The surface covered in this run is a largely hydrophobic patch on a phospholipase D-like domain-containing protein from Alphaproteobacteria. A helix lies beside a beta strand, with loops and the protein's C-terminal tail at the margins. The binder is a nanobody. Every effect on binding described here, like every structure, comes from computer prediction rather than experiment.

Target sequence: MKKIAIFLRKELRVNRFSAAVRGALNSPSINNVIICSGFFQEDASYSVSRAKFNLRGRLTSSSPLNLEIFGYYHRQRSAFLRFLGNVVRINRGSPALGVSGYRIPGDKWHAKISIAKINNIPVFASIGSSNITRRAFDNVRNFNYECDVIFWDETVSEIDNIMNEIIGEEAYLFPSVIVANYDEKNPVNATPLPDRILELEREIRRKATPI

Starting nanobody: EVQLQASGGGLVQAGGSLRLSCAASGRTSSLRLMAWFRQAPGKEREFVTAIIPAFNIASYTDSVKGRFTISRDNAKNTVYLEMNSLKPEDTAVYYCATTRGFVIARFRLPSGYAYWGQGTQVTVSS

Computed backbone of the complex, before any changes:
Amino acid sequence: MKKIAIFLRKELRVNRFSAAVRGALNSPSINNVIICSGFFQEDASYSVSRAKFNLRGRLTSSSPLNLEIFGYYHRQRSAFLRFLGNVVRINRGSPALGVSGYRIPGDKWHAKISIAKINNIPVFASIGSSNITRRAFDNVRNFNYECDVIFWDETVSEIDNIMNEIIGEEAYLFPSVIVANYDEKNPVNATPLPDRILELEREIRRKATPI
Amino acid sequence: EVQLQASGGGLVQAGGSLRLSCAASGRTSSLRLMAWFRQAPGKEREFVTAIIPAFNIASYTDSVKGRFTISRDNAKNTVYLEMNSLKPEDTAVYYCATTRGFVIARFRLPSGYAYWGQGTQVTVSS
Repeated sequence: MKKIAIFLRKELRVNRFSAAVRGALNSPSINNVIICSGFFQEDASYSVSRAKFNLRGRLTSSSPLNLEIFGYYHRQRSAFLRFLGNVVRINRGSPALGVSGYRIPGDKWHAKISIAKINNIPVFASIGSSNITRRAFDNVRNFNYECDVIFWDETVSEIDNIMNEIIGEEAYLFPSVIVANYDEKNPVNATPLPDRILELEREIRRKATPI
Repeated sequence: EVQLQASGGGLVQAGGSLRLSCAASGRTSSLRLMAWFRQAPGKEREFVTAIIPAFNIASYTDSVKGRFTISRDNAKNTVYLEMNSLKPEDTAVYYCATTRGFVIARFRLPSGYAYWGQGTQVTVSS
């Protein structure tokens, strides 16, 4: 796991962050996904679960998924609960889909975090500003200008192919995308990137309680 | 921290009906998955049905679909199992179970559940 991309959302029709997270969610090899956000939009005008969380096409007995949702929901509790119920409904209660809900109390966690794993090994992560909302996670005229960092394991061809497609061959012509490598020769990066992501997950879990 | 009390079992003739109750006490929540399992003599505990009471989302094993109905009364923290068209094969001890929180994983397996009630006997005579 050594690939890094920075996505600056500045264009209405281009939401590479949403495409990346949804690409990981719909990857049959991925069996655990963690999503931390302060807001999951479920209201009369927009349902993010209906728009973006239909996973039936990837869920089989041989490609199960455990989805763990961490909300910073002190002002958005009802929307968070609706999101959890709607994800179960939209996927028709599939026994191949596990859904767990957690709360992180307090207001210190502002970063929005996604982690996708194959058998407890991180192969994808996102850290950034984007909530799971229409303005941040979909395409709408009043969209938010967001910044999100994506990390992925280029040795996992399913994920690397998705990320290369999202970035595109002409990425150097679009200044809203920066691609880098995690340089392990730098003393600051002495810890392998997957281990740093696992430590971040452990920190999140220490603060979280089941709902 | 959650206690479950199953009741309503008994002896009934084939084709008859029974209603089971599972009352929860302690640190209860309508977000906890509530399930019924059953165990016939000499057999493993098997999944019958489950409900998420807060959302009224239910799932059934194939052999009871159309005959059994799970429902809830959130004010009483109670889940009901309406059993109709009972068959001798439905004879078992019925157990109710619940989770620690909103956890819908391995929900057809006993390992998906943290708290268990005492069973209630259902006997269906031919």

Numbering runs sequentially along each chain, not by an antibody scheme. At the start, L31 in the nanobody's CDR1 and F55 and I57 in CDR2 rest on the target's helix, while CDR3 runs along the strand. Replacements are always in the nanobody, and each trial builds on the best design so far.

The first trial is G101L+V103S in CDR3, where the glycine grazes target P210 and I211 and the valine grazes target V99 and S100. Per the model, the pair probably lowers affinity sharply. No reliable binding pose emerges. Leucine may crowd a spot suited to glycine, but the two effects cannot be separated.

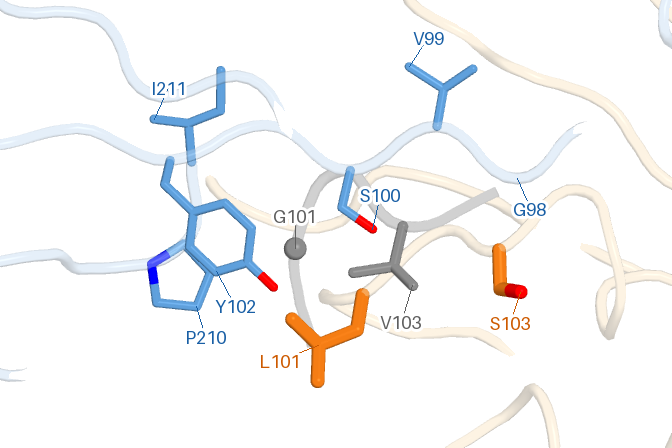
G101L+V103S laid onto the earlier pose near target V99, S100, P210 and I211, with old side chains gray, new ones orange and target residues blue. Only one of the repeated predictions is pictured each time, with dashes for its possible hydrogen bonds; only those that persist from model to model count as bonds in the text.

R108F replaces a CDR3 arginine that just reaches target P95. As far as predicted binding goes, it is detrimental. The new ring does rest against P95, so the contacts leave the loss unexplained.

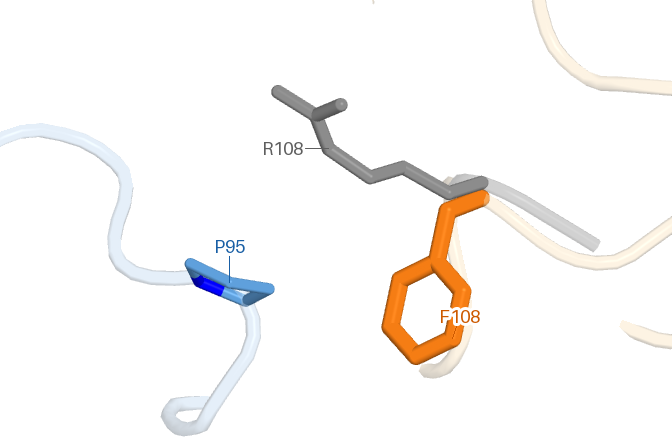
R108F beside target P95.

V103I adds one carbon to the valine skimming target V99 and S100. With it, the modelled complex seems far more loosely bound. The model cannot place the nanobody with confidence, and the valine's faint contacts do not reveal why.

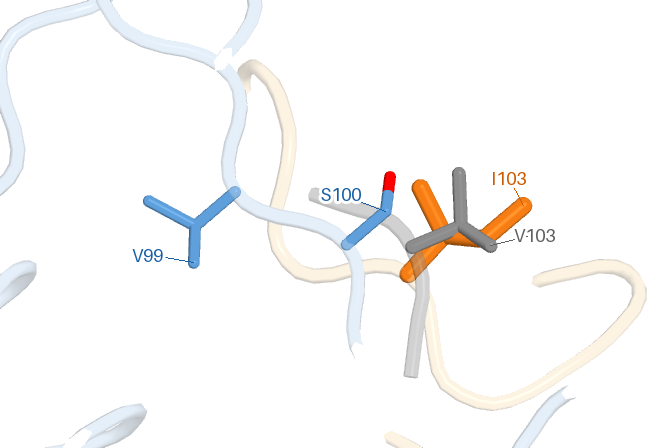
V103I beside target V99 and S100.

I104V trims a CDR3 residue whose backbone hydrogen-bonds to that of target V99. The computed verdict is beneficial. Valine keeps the bond and packs against target V88, while nanobody I57 gains target G85 and nanobody F107 gains target G93. The smaller side chain may let the loops settle closer. This becomes the best design so far.

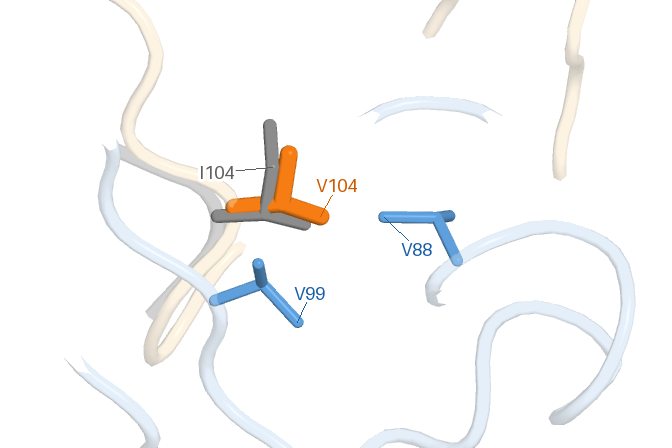
I104V with target V88 and V99.

Next comes I57S+F102Y. The isoleucine lies on target G85 and R89. The phenylalanine, in CDR3, nestles among target L84, V88, V99, S100 and I211, and forms backbone hydrogen bonds with target G101 and I211. In a word, the prediction is worse, and by a lot. No dependable pose remains. Both replacements bring hydroxyls to largely nonpolar contacts, and either could be responsible.

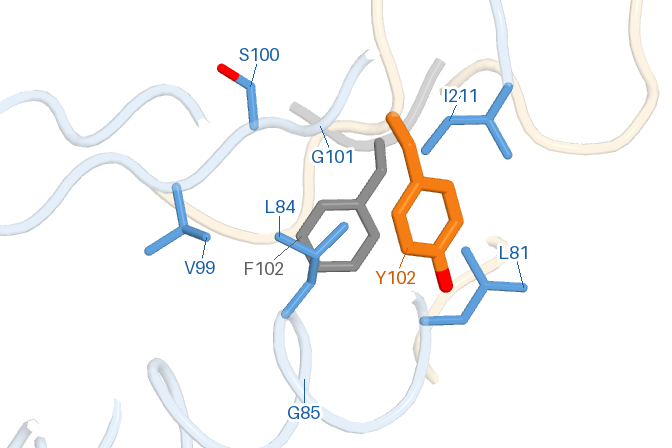
F102Y among target L84, G85, V99, S100 and I211.

F102W enlarges that same ring between the target's helix and strand. The model suggests a steep drop in affinity. It finds no convincing pose, perhaps because tryptophan's double ring is too big for the space.

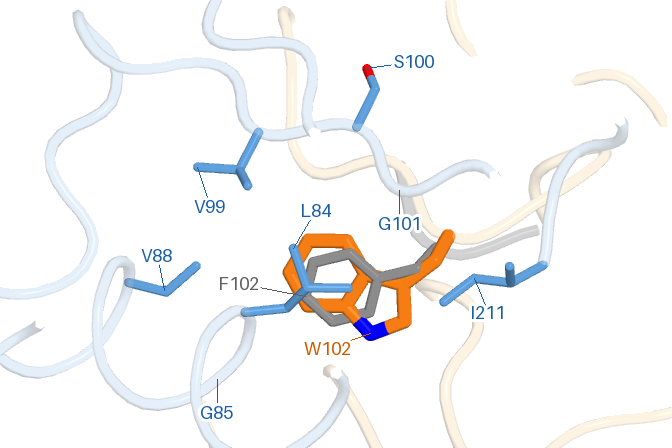
F102W among target L84, V88, V99 and I211.

F107L changes the CDR3 ring lying against target loop residues G93 and P95. For binding, the predicted effect is harmful. Leucine holds no lasting contact with the target, and nanobody I52 loses target V88. A broad, flat ring probably covers the proline in a way leucine cannot.

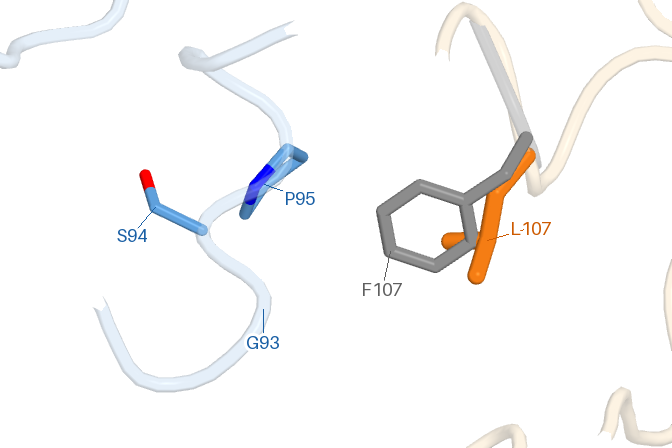
F107L beside target G93, S94 and P95.

V103Q+R108M alters the valine brushing target V99 and S100 and the arginine now resting on target P95. With this pair, the modelled complex seems more tightly bound. Glutamine lightly touches target V99, S100, Y102 and P210, and methionine stays on P95. These modest changes do not explain the gain, and neither replacement can be credited alone. Both are carried forward.

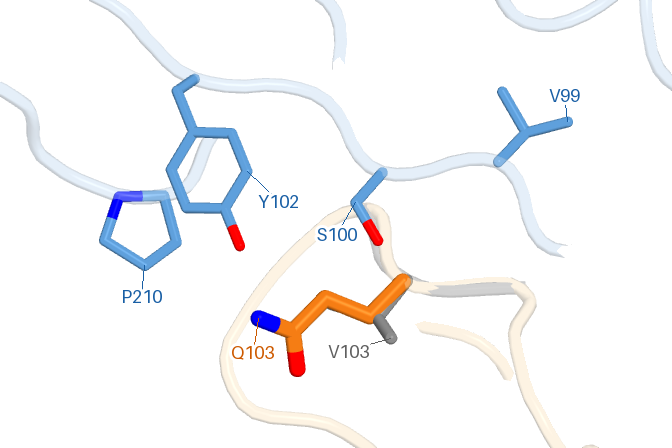
V103Q near target V99, S100, Y102 and P210.

F55L swaps out the CDR2 ring that covers target L81 and G85. The model's verdict is strongly detrimental. Leucine keeps G85 and has a backbone hydrogen bond to target R89, but it loses L81, and nanobody F102 loses target S100. Glycine leaves a flat patch on the helix, and a ring likely spans it and L81 better.

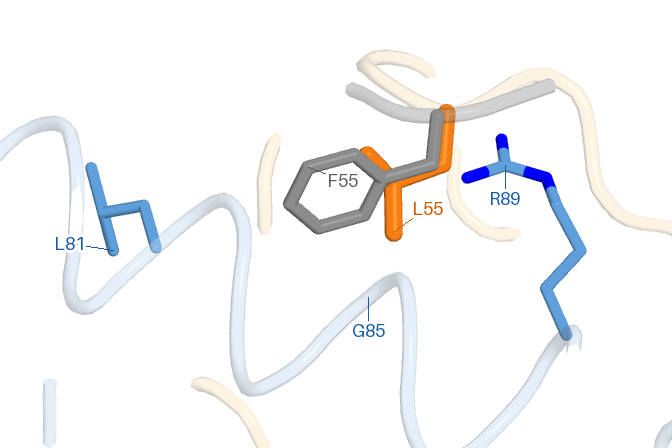
F55L beside target L81, G85 and R89.

A105P replaces a CDR3 alanine in slight contact with target N66 and G98. Summed up in a word, the predicted binding is better. Proline itself only grazes target L97 and G98, but neighboring nanobody R106 gains packing against target P64 and L65 and a hydrogen bond to N66. Meanwhile, nanobody F102 loses target V99 and S100, and M108 loses target P95. Proline restricts the backbone and may hold the loop in a favorable shape. It joins the best design so far.

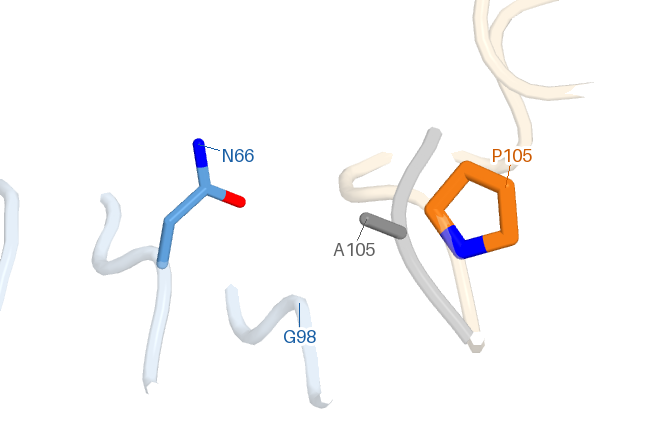
A105P near target N66 and G98.

In R100S+V104P, the CDR3 arginine sits against target P210, and the valine touches target V88 while bonding to the backbone of V99. According to the model, affinity probably falls a long way. The pose becomes uncertain. Proline has no backbone NH to donate, which could break the strand pairing, though losing the arginine may also matter.

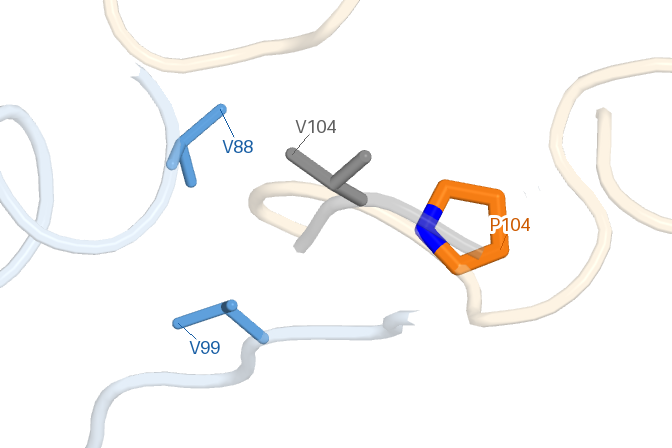
V104P beside target V88 and V99.

V104I restores the original isoleucine in place of the valine touching target V88 and V99. As far as predicted binding goes, it is neutral. The backbone bond survives and the V88 contact goes, while nanobody F102 regains target V99 and A58 gains a backbone hydrogen bond to target R92. Valine's earlier advantage seems to depend on its surroundings, which have since changed. Valine stays.

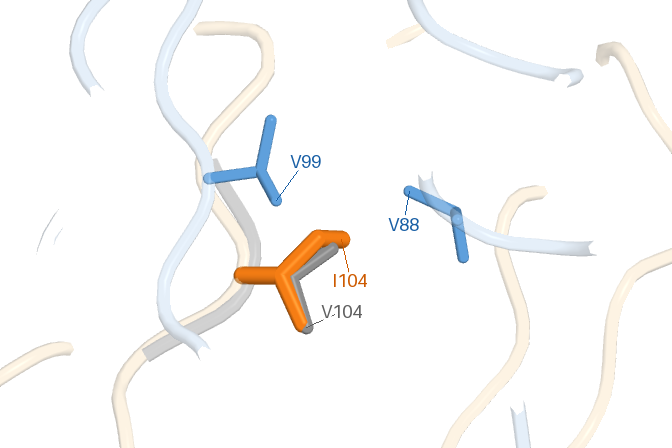
V104I beside target V88 and V99.

F102Y, now alone, adds a hydroxyl to the ring packed against target L84, V88 and I211. The modelled complex seems much more loosely bound. Yet tyrosine keeps that packing, hydrogen-bonds to the backbone of L84, and has backbone bonds with target G101 and I211. The contacts do not explain the loss, though, as with tryptophan, the site may resent extra bulk or polarity.

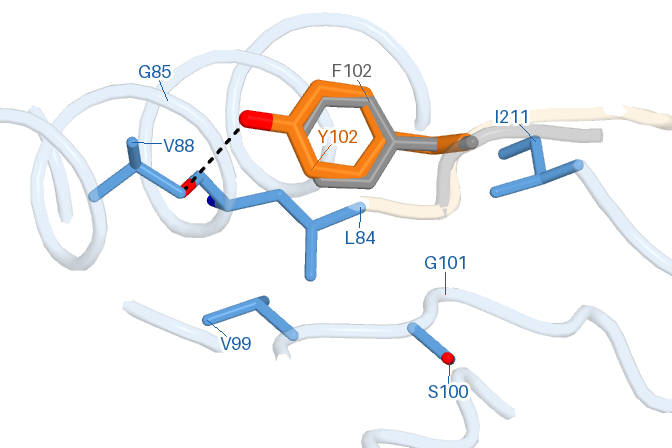
F102Y among target L84, V88, G101 and I211.

F55D puts a negative charge in place of the ring over target L81 and G85. The computed verdict is heavily unfavorable. Aspartate forms a salt bridge with target R89 but leaves both old contacts, and nanobody I57 loses target G85 and V88. An ion pair apparently cannot repay the lost hydrophobic cover.

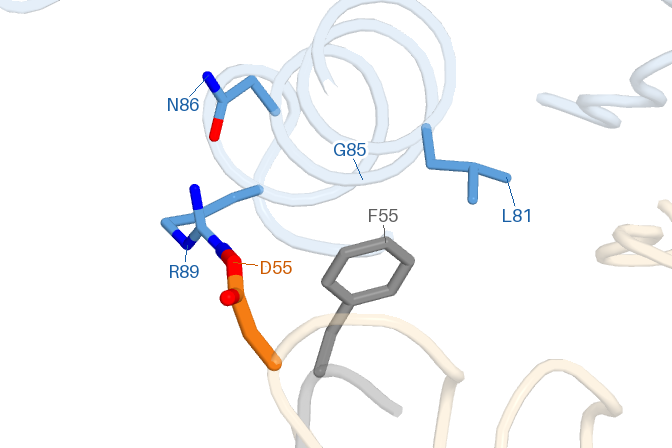
F55D near target L81, G85 and R89.

F55T+V104L changes that same ring along with the valine against target V88 and V99. The short version of the prediction is much worse. No trustworthy pose is found. Losing the ring could be enough, judging by the other replacements at 55, so leucine's part is unknown.

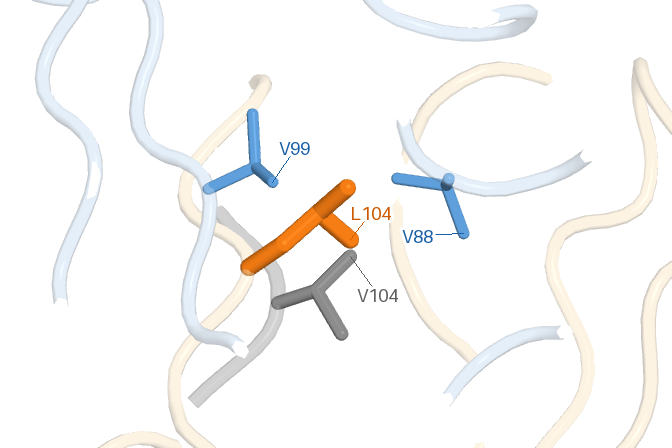
V104L beside target V88 and V99.

R106I replaces an arginine that lies across target P64, L65, N66, A96, L97 and G98 and hydrogen-bonds to N66. Per the model, affinity is probably about unchanged. Isoleucine gives up the hydrogen bond and L97 but keeps the rest, suggesting that packing matters more than charge here. Arginine is retained.

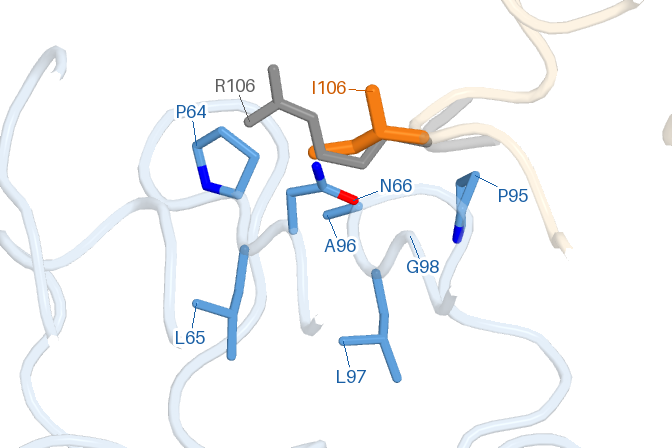
R106I among target P64, L65, N66, A96 and G98.

I57F brings a ring to the CDR2 position touching target G85, V88 and R89. For binding, it is predicted to be detrimental. Phenylalanine keeps V88 and reaches target R92 but loses G85 and R89, and nanobody I52 loses V88. The larger side chain probably sits less snugly on the helix.

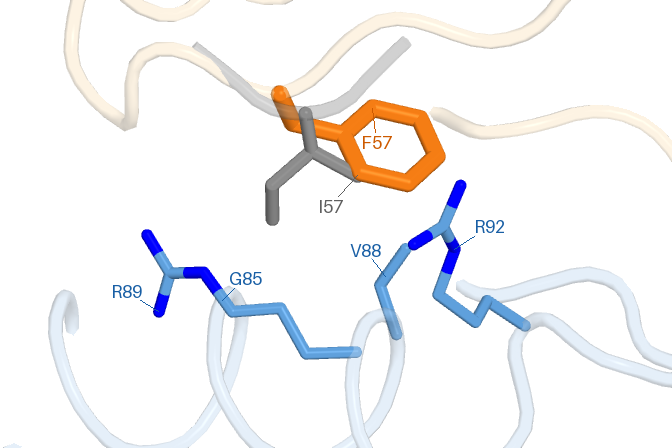
I57F near target G85, V88, R89 and R92.

The best design overall carries V103Q+I104V+A105P+R108M, all in CDR3. It is predicted to bind far better than the starting nanobody, and the model is confident of its interface.

Final nanobody: EVQLQASGGGLVQAGGSLRLSCAASGRTSSLRLMAWFRQAPGKEREFVTAIIPAFNIASYTDSVKGRFTISRDNAKNTVYLEMNSLKPEDTAVYYCATTRGFQVPRFMLPSGYAYWGQGTQVTVSS

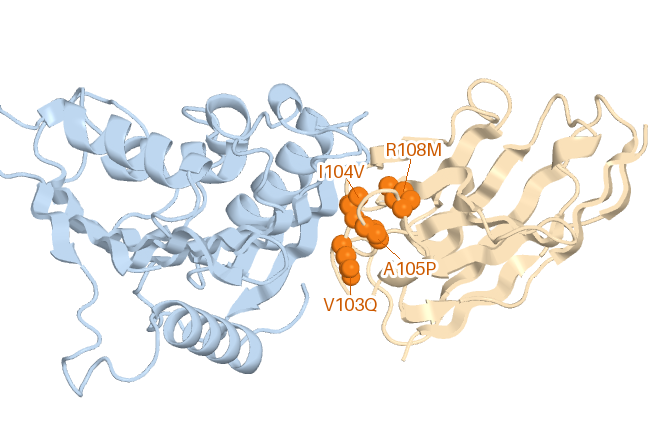
The final complex, with the target pale blue, the nanobody pale orange and side chains that differ from the start as orange spheres.

Against this target, the predictions favor closely fitted hydrophobic side chains. On the helix, they prefer phenylalanine at nanobody position 55, over target L81 and G85, and isoleucine at 57, supported by L31 and I52. Position 102 wants phenylalanine against target L84, V88 and I211, and 107 wants its ring on the loop around target P95.

Along the strand, they favor keeping the backbone hydrogen bonds from nanobody 102 to target G101 and from 104 to target V99, with valine or isoleucine at 104 and proline at 105. Position 106 accepts arginine or isoleucine, and glutamine at 103 and methionine at 108 are supported as a pair.

They argue against larger rings at 102, giving up the rings at 55 or 107, phenylalanine at 57 or 108, and isoleucine at 103. In these models, a new hydrogen bond or salt bridge is no substitute for a good hydrophobic fit.